The target was a FeoA family protein from Thermodesulfobacteriota.

Target sequence: MTTNINLSNVCVGRSYCILGYELETSEYAQKLRKMGFVEGTPIELAPIKISDPMIFQIRGSRVALRKIEAKQIKVGEL

Starting antibody Fv, numbered sequentially along each chain: VH: QVKLVQSGAEVKKPGASVKVSCKASGYTSTDVIIAWVRQAPGQGLEWIGEIIPVVGFTNYAQKFQGRATMTADTSTSTVYMELSSLRSEDTAVYYCARHDDSDDGMAVWGQGTTVTVSS VL: DIQMTQSPSSLSASVGDRVTITCQASQDVINLVNWYQQKPGKAPKLLIYYADNLESGVPSRFSGSGSGTDYTFTISSLQPEDIATYYCQQFLLMRTTFGGGTKVEIK

This is the structural model for those sequences.
């Protein structure tokens, strides 16, 4: 399975899961984990014509992230 | 070239609501972010929140949650910000601003709308 | 919300001087920092985005740098038209906080 992509490179219509962060000890990573972006959590790109920010479906909610933020989040395709 | 044109000055009493409009003209895209920022006399800039009109996504500063409401009419390229339960400290110039896709900053600003709250 | 502590609150310098303004974020904002110029009676103008990128049409004497919690805005050679108040902005997770502003005057 592909394991070296980040959330900014995901495609509509595919399912992914959180694998980790570029800097695991960063305050950004800690903040995202508190929001529920925990390793193993499913995430999908919303099918919307916005290039930046990106809108994701995660844990039953929609969350908007800038592409530069999404680049910090490692994912794997399910 | 995109311009943001805001509605005119408002004078309100404490407890009232105000609704400020922000209309985009020129080339416009539905995939933008419109932010609202205010500035009280002699004070700094204060972010109120933002709206992504194409999806109706809103995000408010904690201070304004429950008092500020942002809406959009995409058919007229107009965004509205309504602030309820006004107090004297809400007296400020209210700006709308648009994020440019290429630079992620507030590159285009409206001219400002002065809201005065007095008894 | 993330606090942005901007310093100094005001400064005076001579034409040609190097001017430095700092902002410290209460947590790492991963370079999600912009800088704005506001002249009296006008809306703010974007100068620098993503910490160190110069907005189109902005003179090259303006620059930004920094990382983590510490960000710096520099005017390499102050000009008379640079009299203004300058603001930093962080926007981590789409939630903006501005610094308190720095009023720049000419001696």
């Amino acid at each position: 399975m592909t394991t070296n992509i980040n959330l900014s490179n995901v495609c509509v219509g595919r399912s992914y899961c959180i694998l980790g962060y570029e800097l695991e000890t960063s305050e950004y990573a800690q903040k995202l984990r508190k929001m529920g972006f925990v390793e193993g959590t499913p995430i999908e790109l919303a099918p919307i014509k916005i290039s930046d920010p990106m809108i994701f479906q995660i844990r039953g909610s929609r969350v908007a992230l800038r592409k530069i933020e999404a680049k910090q989040i490692k994912v794997g395709e399910l | 070239q995109v311009k943001l044109v805001q509605s005119g000055a408002e004078v309100k009493k404490p407890g009232a609501s105000v609704k400020v409009s922000c209309k985009a003209s020129g080339y416009t895209s539905t995939d933008v972010i419109i932010a609202w920022v205010r500035q009280a006399p002699g004070q700094g800039l204060e972010w109120i929140g933002e709206i992504i009109p194409v999806v109706g996504f809103t995000n408010y500063a904690q201070k304004f949650q429950g008092r500020a409401t942002m809406t959009a009419d995409t058919s007229t390229s107009t965004v509205y910000m309504e602030l309820s339960s006004l107090r004297s400290e809400d007296t400020a110039v209210y700006y709308c601003a648009r994020h440019d896709d290429s630079d992620d900053g507030m590159a285009v600003w409206g001219q400002g709308t002065t809201v005065t709250v007095s008894s | 919300d993330i606090q942005m502590t901007q310093s100094p609150s005001s400064l005076s310098a001579s034409v040609g001087d190097r001017v430095t303004i700092t902002c410290q974020a209460s947590q790492d904002v991963i370079n999600l920092v912009n800088w704005y110029q506001q002249k009296p009676g006008k809306a703010p103008k974007l100068l620098i985005y993503y910490a160190d990128n110069l907005e189109s049409g902005v003179p090259s004497r303006f620059s930004g740098s920094g990382s983590g919690t510490d960000y710096t805005f520099t005017i390499s050679s102050l000009q008379p038209e640079d009299i203004a108040t300058y603001y930093c902005q962080q926007f981590l997770l789409m939630r903006t906080t501005f610094g308190g502003g720095t009023k720049v005057e000419i001696k």

All structures and outcomes described here were computed rather than measured, with each effect judged at the predicted binding interface.

Step 1, VH Val54Leu + VL Gln27Tyr + VL Leu93Trp, was computed to be unfavorable, and the starting design remained the template. VL Leu93 had rested against target Tyr28 and Lys31, with its backbone hydrogen-bonded to Glu69. VL Gln27 had touched target Glu27, while VH Val54 had no consistent partner. The variant could not be placed reliably. Tryptophan may have been too bulky at VL 93, but the mutations could not be judged separately.

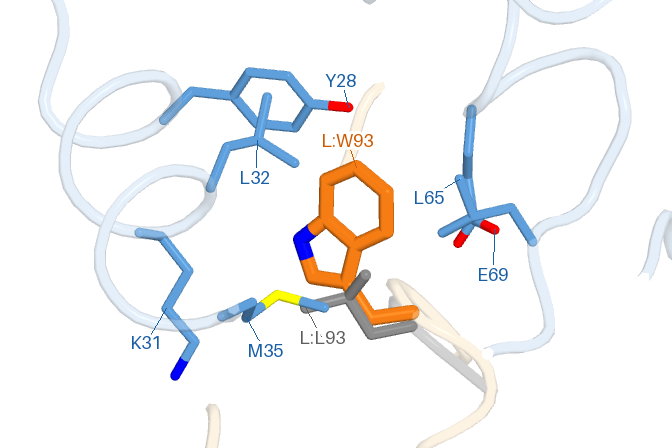
VL Leu93Trp near target Tyr28, Lys31, Met35 and Glu69, with the old side chain gray, the new one orange and target residues blue. The close-ups each come from a single predicted structure, whose polar contacts are dashed; the discussion ignores those that don't recur across predictions.

In step 2, VL Asp28Phe + VL Leu93Phe was predicted to be neutral, leaving the template unchanged. VL Phe93 kept leucine's contacts and also reached target Leu32, Met35 and Leu65, so this hydrophobic pocket apparently had room for a phenyl ring. VL Asp28 had only grazed target Glu27, and its replacement found no lasting contact.

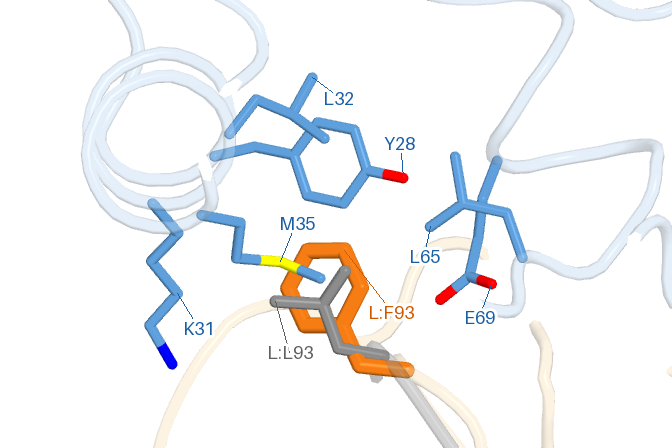
VL Leu93Phe among target Tyr28, Lys31, Leu32, Met35, Leu65 and Glu69.

Step 3, VL Ile30Arg, outperformed the template in silico and replaced it. Isoleucine at this CDR-L1 position had leaned on target Glu69. Arginine instead lay against Tyr28 and Gln72 and hydrogen-bonded to Gln72. VL Leu93 also gained contact with target Glu69, and VL Met94 with Leu65. This single mutation suggested that the site suited a long side chain able to lie along an aromatic ring and donate a hydrogen bond at its tip.

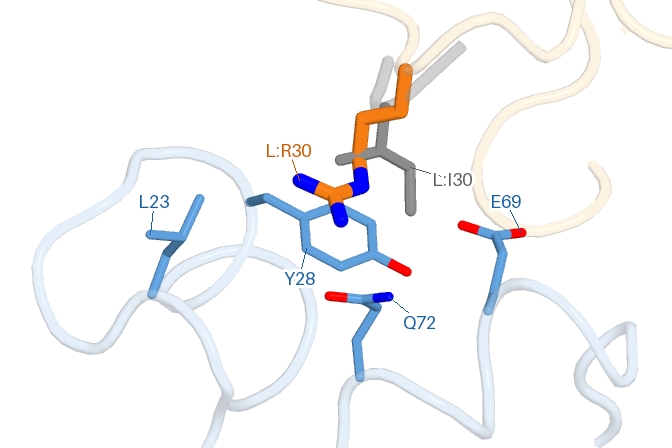
VL Ile30Arg beside target Tyr28, Glu69 and Gln72.

Step 4 combined VH Val55Ile + VL Gln27Tyr, which was predicted to be advantageous and was carried forward. VH residue 55, in CDR-H2, exchanged contact with target Ile48 and a backbone hydrogen bond to Arg62 for packing against target Ile55 and Arg62. VL Gln27 had touched target Glu27 and hydrogen-bonded to Lys31. Tyrosine lay against both and bonded to the backbone of Tyr28. Either mutation could have supplied the gain, and tyrosine alone now seemed an unlikely explanation for step 1.

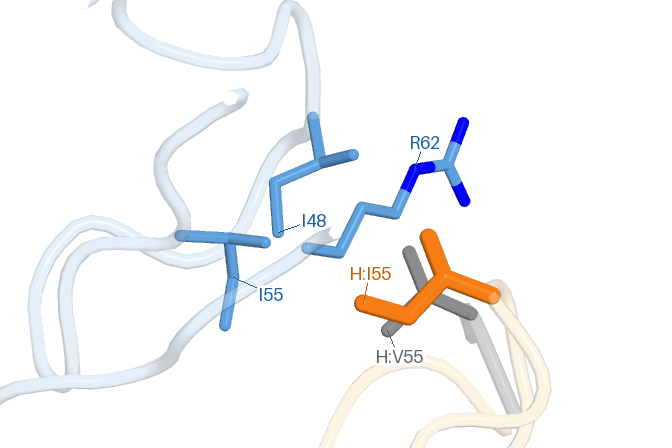
VH Val55Ile with target Ile48, Ile55 and Arg62.

VH Ile33Asp, in step 5, made no clear difference in silico and was not kept. The CDR-H1 isoleucine had covered target Pro53, whereas aspartate formed a salt bridge with Arg66. VH Asp31 also gained a hydrogen bond to the target Lys49 backbone, and VL Phe91 met Arg66. The new interactions may only have repaid the lost hydrophobic contact and the cost of stripping water from a carboxylate.

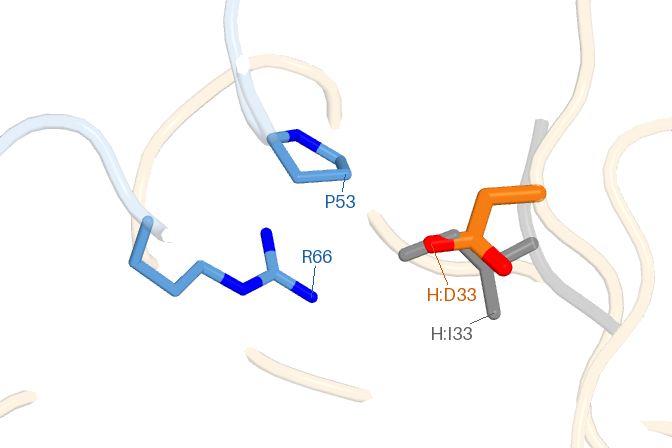
VH Ile33Asp near target Pro53 and Arg66.

For step 6, VL Leu32Ala + VL Leu93Ile was computed to be strongly unfavorable and was discarded. In the template, VL Leu32 touched target Glu69, and VL Leu93 sat among Tyr28, Lys31, Met35 and Glu69. No dependable model of the variant complex emerged. Alanine removed most of one side chain, while isoleucine moved the other's branch next to the backbone. Either could have spoiled the fit against the target's helices.

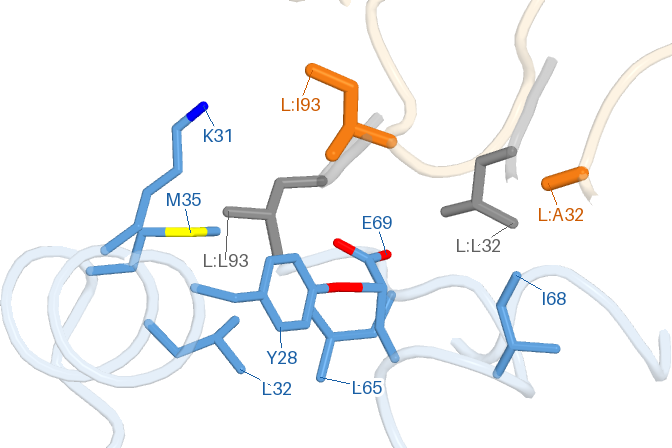
VL Leu93Ile and VL Leu32Ala near target Tyr28, Lys31, Met35, Ile68 and Glu69.

Step 7, VH Asp31Glu + VH Phe57Trp, was computed to be favorable and gave a new template. VH Asp31 had touched only target Ile50. Glutamate, one methylene longer, stretched along Ile48, Lys49 and Ile50 and hydrogen-bonded to the backbone of the latter two. VH Trp57 kept phenylalanine's contact with target Ala64 and added packing on Arg62 and a hydrogen bond to its backbone, something a phenyl ring cannot donate. VH Ile52 also met target Ile55. Both mutations plausibly helped by reaching exposed backbone, though neither was tested alone.

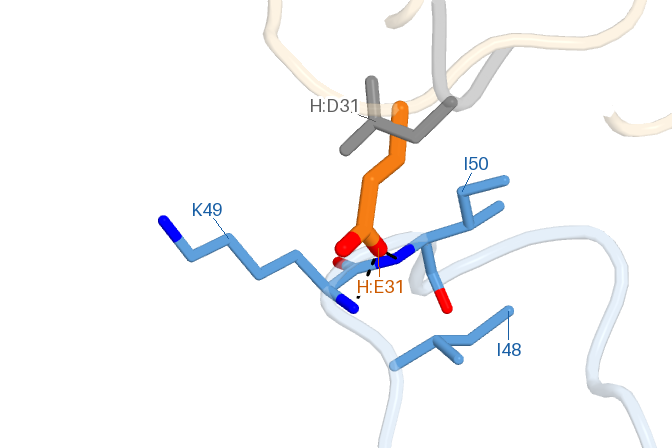
VH Asp31Glu along target Ile48, Lys49 and Ile50.

Step 8 introduced VH Val32Leu, which was predicted to be tolerated but brought no gain, so valine stayed. Both side chains merely brushed target Ile50, suggesting a peripheral position. Neighboring VH Glu31 lost its contact with Ile50 and its bond to the Lys49 backbone without evident penalty, which argued against giving those particular interactions much weight.

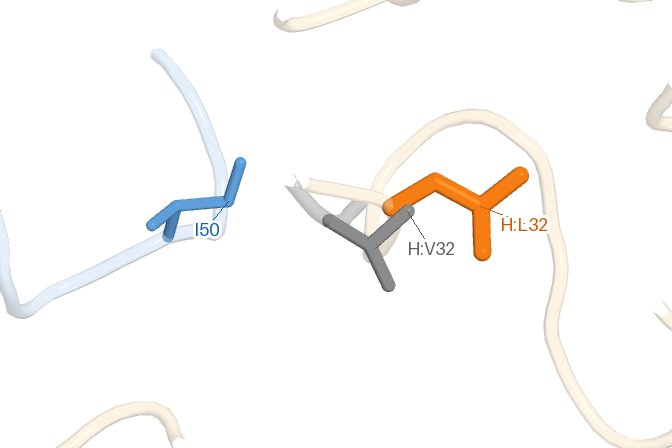
VH Val32Leu next to target Ile50.

In step 9, VH Glu31Asp + VL Arg95Gly underperformed the template by a wide margin in silico and was dropped. The variant's position on the target was uncertain. Aspartate shortened the side chain that had followed target Ile48 to Ile50, but earlier templates had accommodated it. Suspicion therefore fell on VL Arg95Gly. That arginine had no regular target contact, so any harm may have been indirect, perhaps through a more flexible CDR-L3.

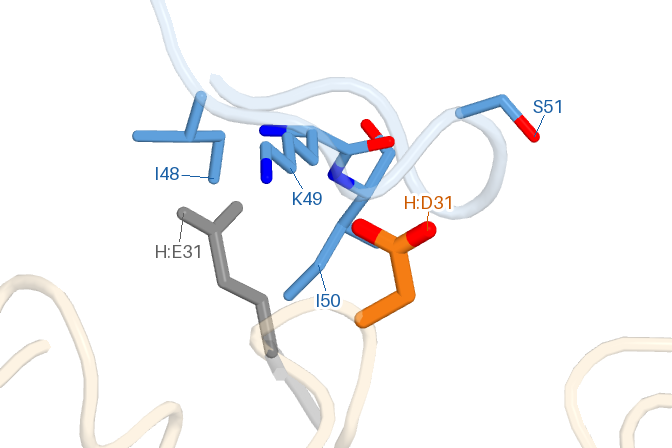
VH Glu31Asp near target Ile48, Lys49, Ile50 and Ser51, with the variant superimposed on the earlier design's pose.

Step 10, VH Val54Gly + VH Asp104Pro, was predicted to be advantageous, and both mutations entered the template. VH Asp104, in CDR-H3, had formed a salt bridge with target Arg66, and proline packed against that arginine instead. VH residue 54 stayed clear of the target in both forms. Nearby, VH Ile52 gained contact with target Ile50 and VH Trp57 with target Ile55, while VH Ile55 lost its packing on Arg62. Glycine may have let CDR-H2 settle. Proline may have stiffened CDR-H3, and it removed a charge that had lain near the like-charged target Asp52 in the starting model.

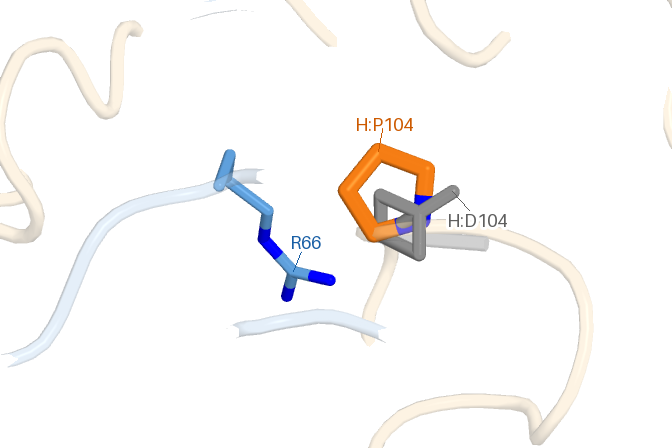
VH Asp104Pro beside target Arg66.

The pair in step 11, VL Tyr27Arg + VL Leu93Ile, was predicted to be severely damaging, so the template stood. VL Tyr27 had lain across target Glu27 and Lys31, and VL Leu93 had occupied its usual pocket. No trustworthy arrangement was found for the variant. Arginine might have been repelled by target Lys31, but isoleucine at VL 93 was the feature shared with step 6, hinting that shape mattered there as well as hydrophobicity.

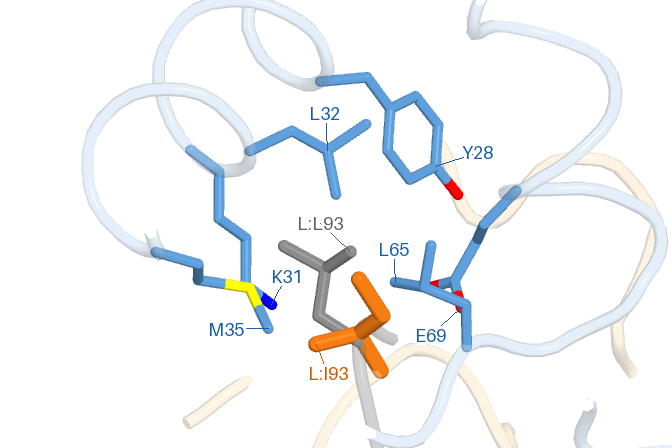
VL Leu93Ile among target Tyr28, Lys31, Met35 and Glu69.

Step 12, VH Val32His + VL Phe91Met, performed on a par with the template in silico and was not adopted. Histidine, like valine, only skimmed target Ile50. Methionine took over phenylalanine's contact with target Arg66, suggesting that an aromatic ring was not essential there. VH Asp101 replaced VH Ile52 against target Ile50, and VL Leu32 gained contact with Ile68.

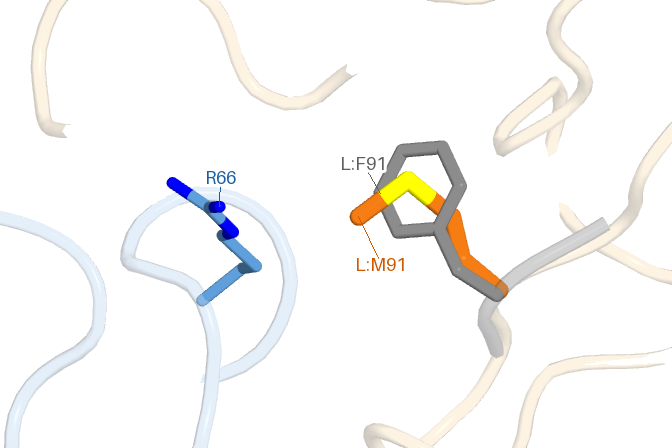
VL Phe91Met next to target Arg66.

With VL Leu93Val + VL Met94Asp, step 13 was computed to be highly unfavorable and was set aside. The antibody adopted a different pose. VL residue 93 left its pocket and only glanced off target Met35, Arg62 and Val63. VL Met94 had covered target Pro53 and Ala64, whereas aspartate lay against Ser61 and Arg62 and hydrogen-bonded to the Arg62 backbone. Shortening one hydrophobic side chain and charging the next probably removed the anchorage of CDR-L3.

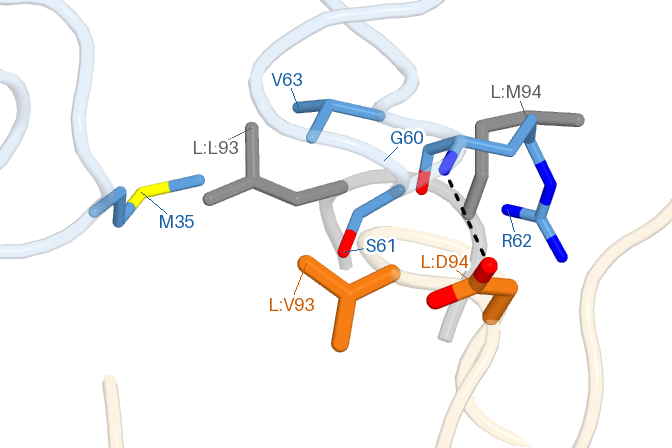
VL Met94Asp and VL Leu93Val near target Met35, Ser61, Arg62 and Val63, with the old binder superimposed on the new pose.

Step 14, VH Glu31Asp + VH Val32Pro + VL Arg30Ile, underperformed in silico, and the template was retained. The VH residues kept their contacts with target Ile50, still marginal at position 32. VL Ile30 touched target Tyr28 but lost arginine's packing and hydrogen bond with Gln72. New contacts arose with target Glu27, Asp52 and Arg66, while others with Lys31, Ile55 and Arg66 disappeared. Undoing step 3 was a likely cause, although the VH mutations could have contributed.

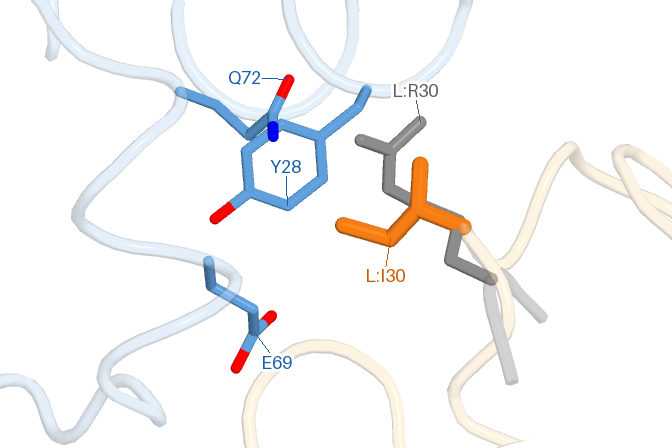
VL Arg30Ile with target Tyr28, Glu69 and Gln72.

In step 15, VH Glu31Arg + VH Ile33Asn was predicted to be damaging and was not carried forward. VH residue 31 shifted from target Ile50 to Lys49, bringing positive charges together. VH Asn33 still touched target Pro53, but offered neither isoleucine's hydrophobic surface nor the salt bridge that aspartate had made. Either could explain the decline. VH Trp57 also lost contact with target Arg62, while VL Leu32 gained Ile68 and VL Met94 gained Arg66.

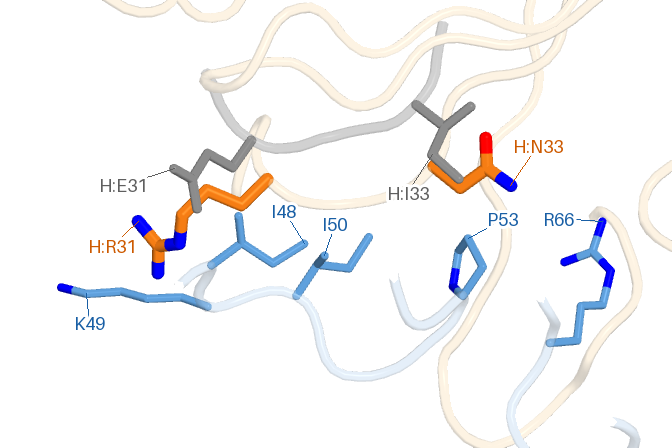
VH Ile33Asn and VH Glu31Arg near target Lys49, Ile50, Pro53 and Arg66.

Step 16, VH Ile55Val + VH Gly56Asp + VL Tyr27Phe, outperformed the template in silico and succeeded it. VL Phe27 kept tyrosine's contacts with target Glu27 and Lys31 and added Tyr28, so the hydroxyl appeared dispensable. VH residue 55, valine once more, stayed against target Ile48 but lost a backbone hydrogen bond to Arg62. VH Asp56, like glycine, hardly reached that arginine, though distant charge attraction was possible. VL Met94 gained target Arg66, and VH Ile52 lost target Ile55. The contacts did not single out a cause.

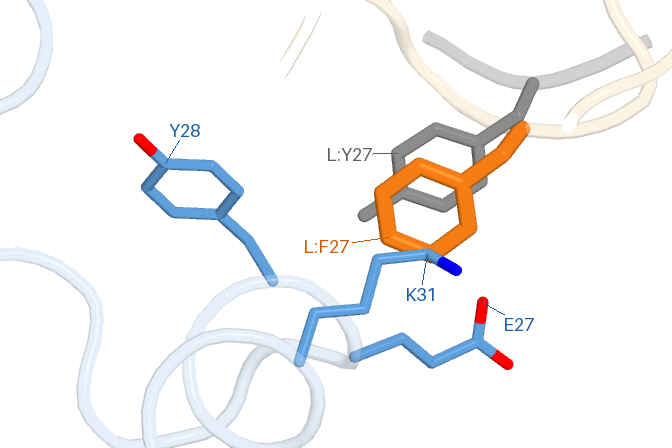
VL Tyr27Phe against target Glu27, Tyr28 and Lys31.

Step 17, VH Val32Ala + VL Leu93Gly, was computed to be markedly unfavorable and was rejected. VH residue 32 remained at the fringe of target Ile50, but VL Gly93 retained none of leucine's contacts. The hydrogen bonds from VH His99 to target Arg66 and from VL Arg30 to Gln72 vanished, as did VL Leu32's contact with Glu69. New contacts with target Ile50, Arg66 and Ile68 did not compensate. Because VH 32 had accepted leucine and histidine, the emptied VL 93 pocket was the likelier cause.

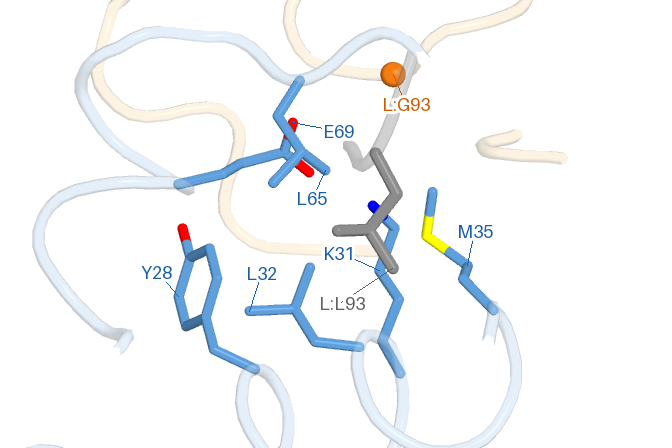
VL Leu93Gly with target Tyr28, Lys31, Met35 and Glu69.

The best design overall came from step 16. It far outperformed the start in silico and had a confidently predicted interface. It carried VH Asp31Glu + Val54Gly + Gly56Asp + Phe57Trp + Asp104Pro and VL Gln27Phe + Ile30Arg.

Its sequence was: VH: QVKLVQSGAEVKKPGASVKVSCKASGYTSTEVIIAWVRQAPGQGLEWIGEIIPGVDWTNYAQKFQGRATMTADTSTSTVYMELSSLRSEDTAVYYCARHDDSDPGMAVWGQGTTVTVSS VL: DIQMTQSPSSLSASVGDRVTITCQASFDVRNLVNWYQQKPGKAPKLLIYYADNLESGVPSRFSGSGSGTDYTFTISSLQPEDIATYYCQQFLLMRTTFGGGTKVEIK

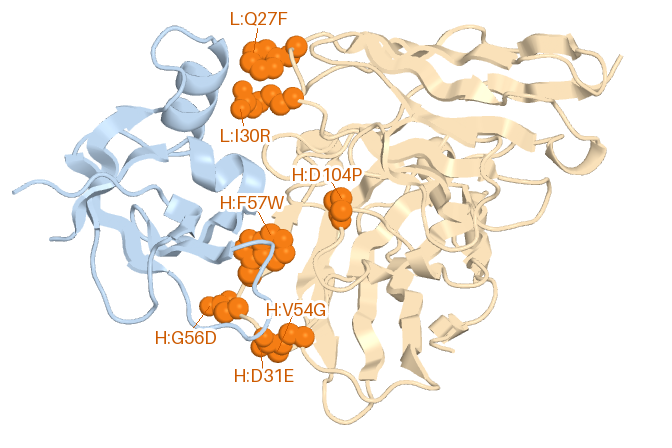
The whole final complex, with the target pale blue, the binder pale orange and side chains that differ from the start as orange spheres.

Against the target's helices, the predictions favored leucine at VL 93, with phenylalanine tolerated, in the pocket formed by Tyr28, Lys31, Met35 and Glu69. They favored an aromatic ring at VL 27 across target Glu27 and Lys31, and arginine at VL 30 reaching Gln72, the only gain traced to a single mutation. VL Leu32 and Met94 supplied further hydrophobic contact.

Along the target's loop and strands, the better models had glutamate at VH 31 by the Lys49 backbone, isoleucine at VH 33 on Pro53, and tryptophan at VH 57 over Ile55, Arg62 and Ala64. Target Arg66 was well served by a hydrogen bond from VH His99 and uncharged packing from VH Pro104, VL Phe91 and VL Met94. Salt bridges to it offered no evident advantage.

The predictions argued most consistently against glycine or a beta-branched side chain at VL 93. Tryptophan there, alanine at VL 32, aspartate at VL 94, glycine at VL 95, asparagine at VH 33 and arginine at VL 27 or VH 31 also appeared only in poorer designs. Each was tested alongside other mutations, so these remained cautions rather than established causes.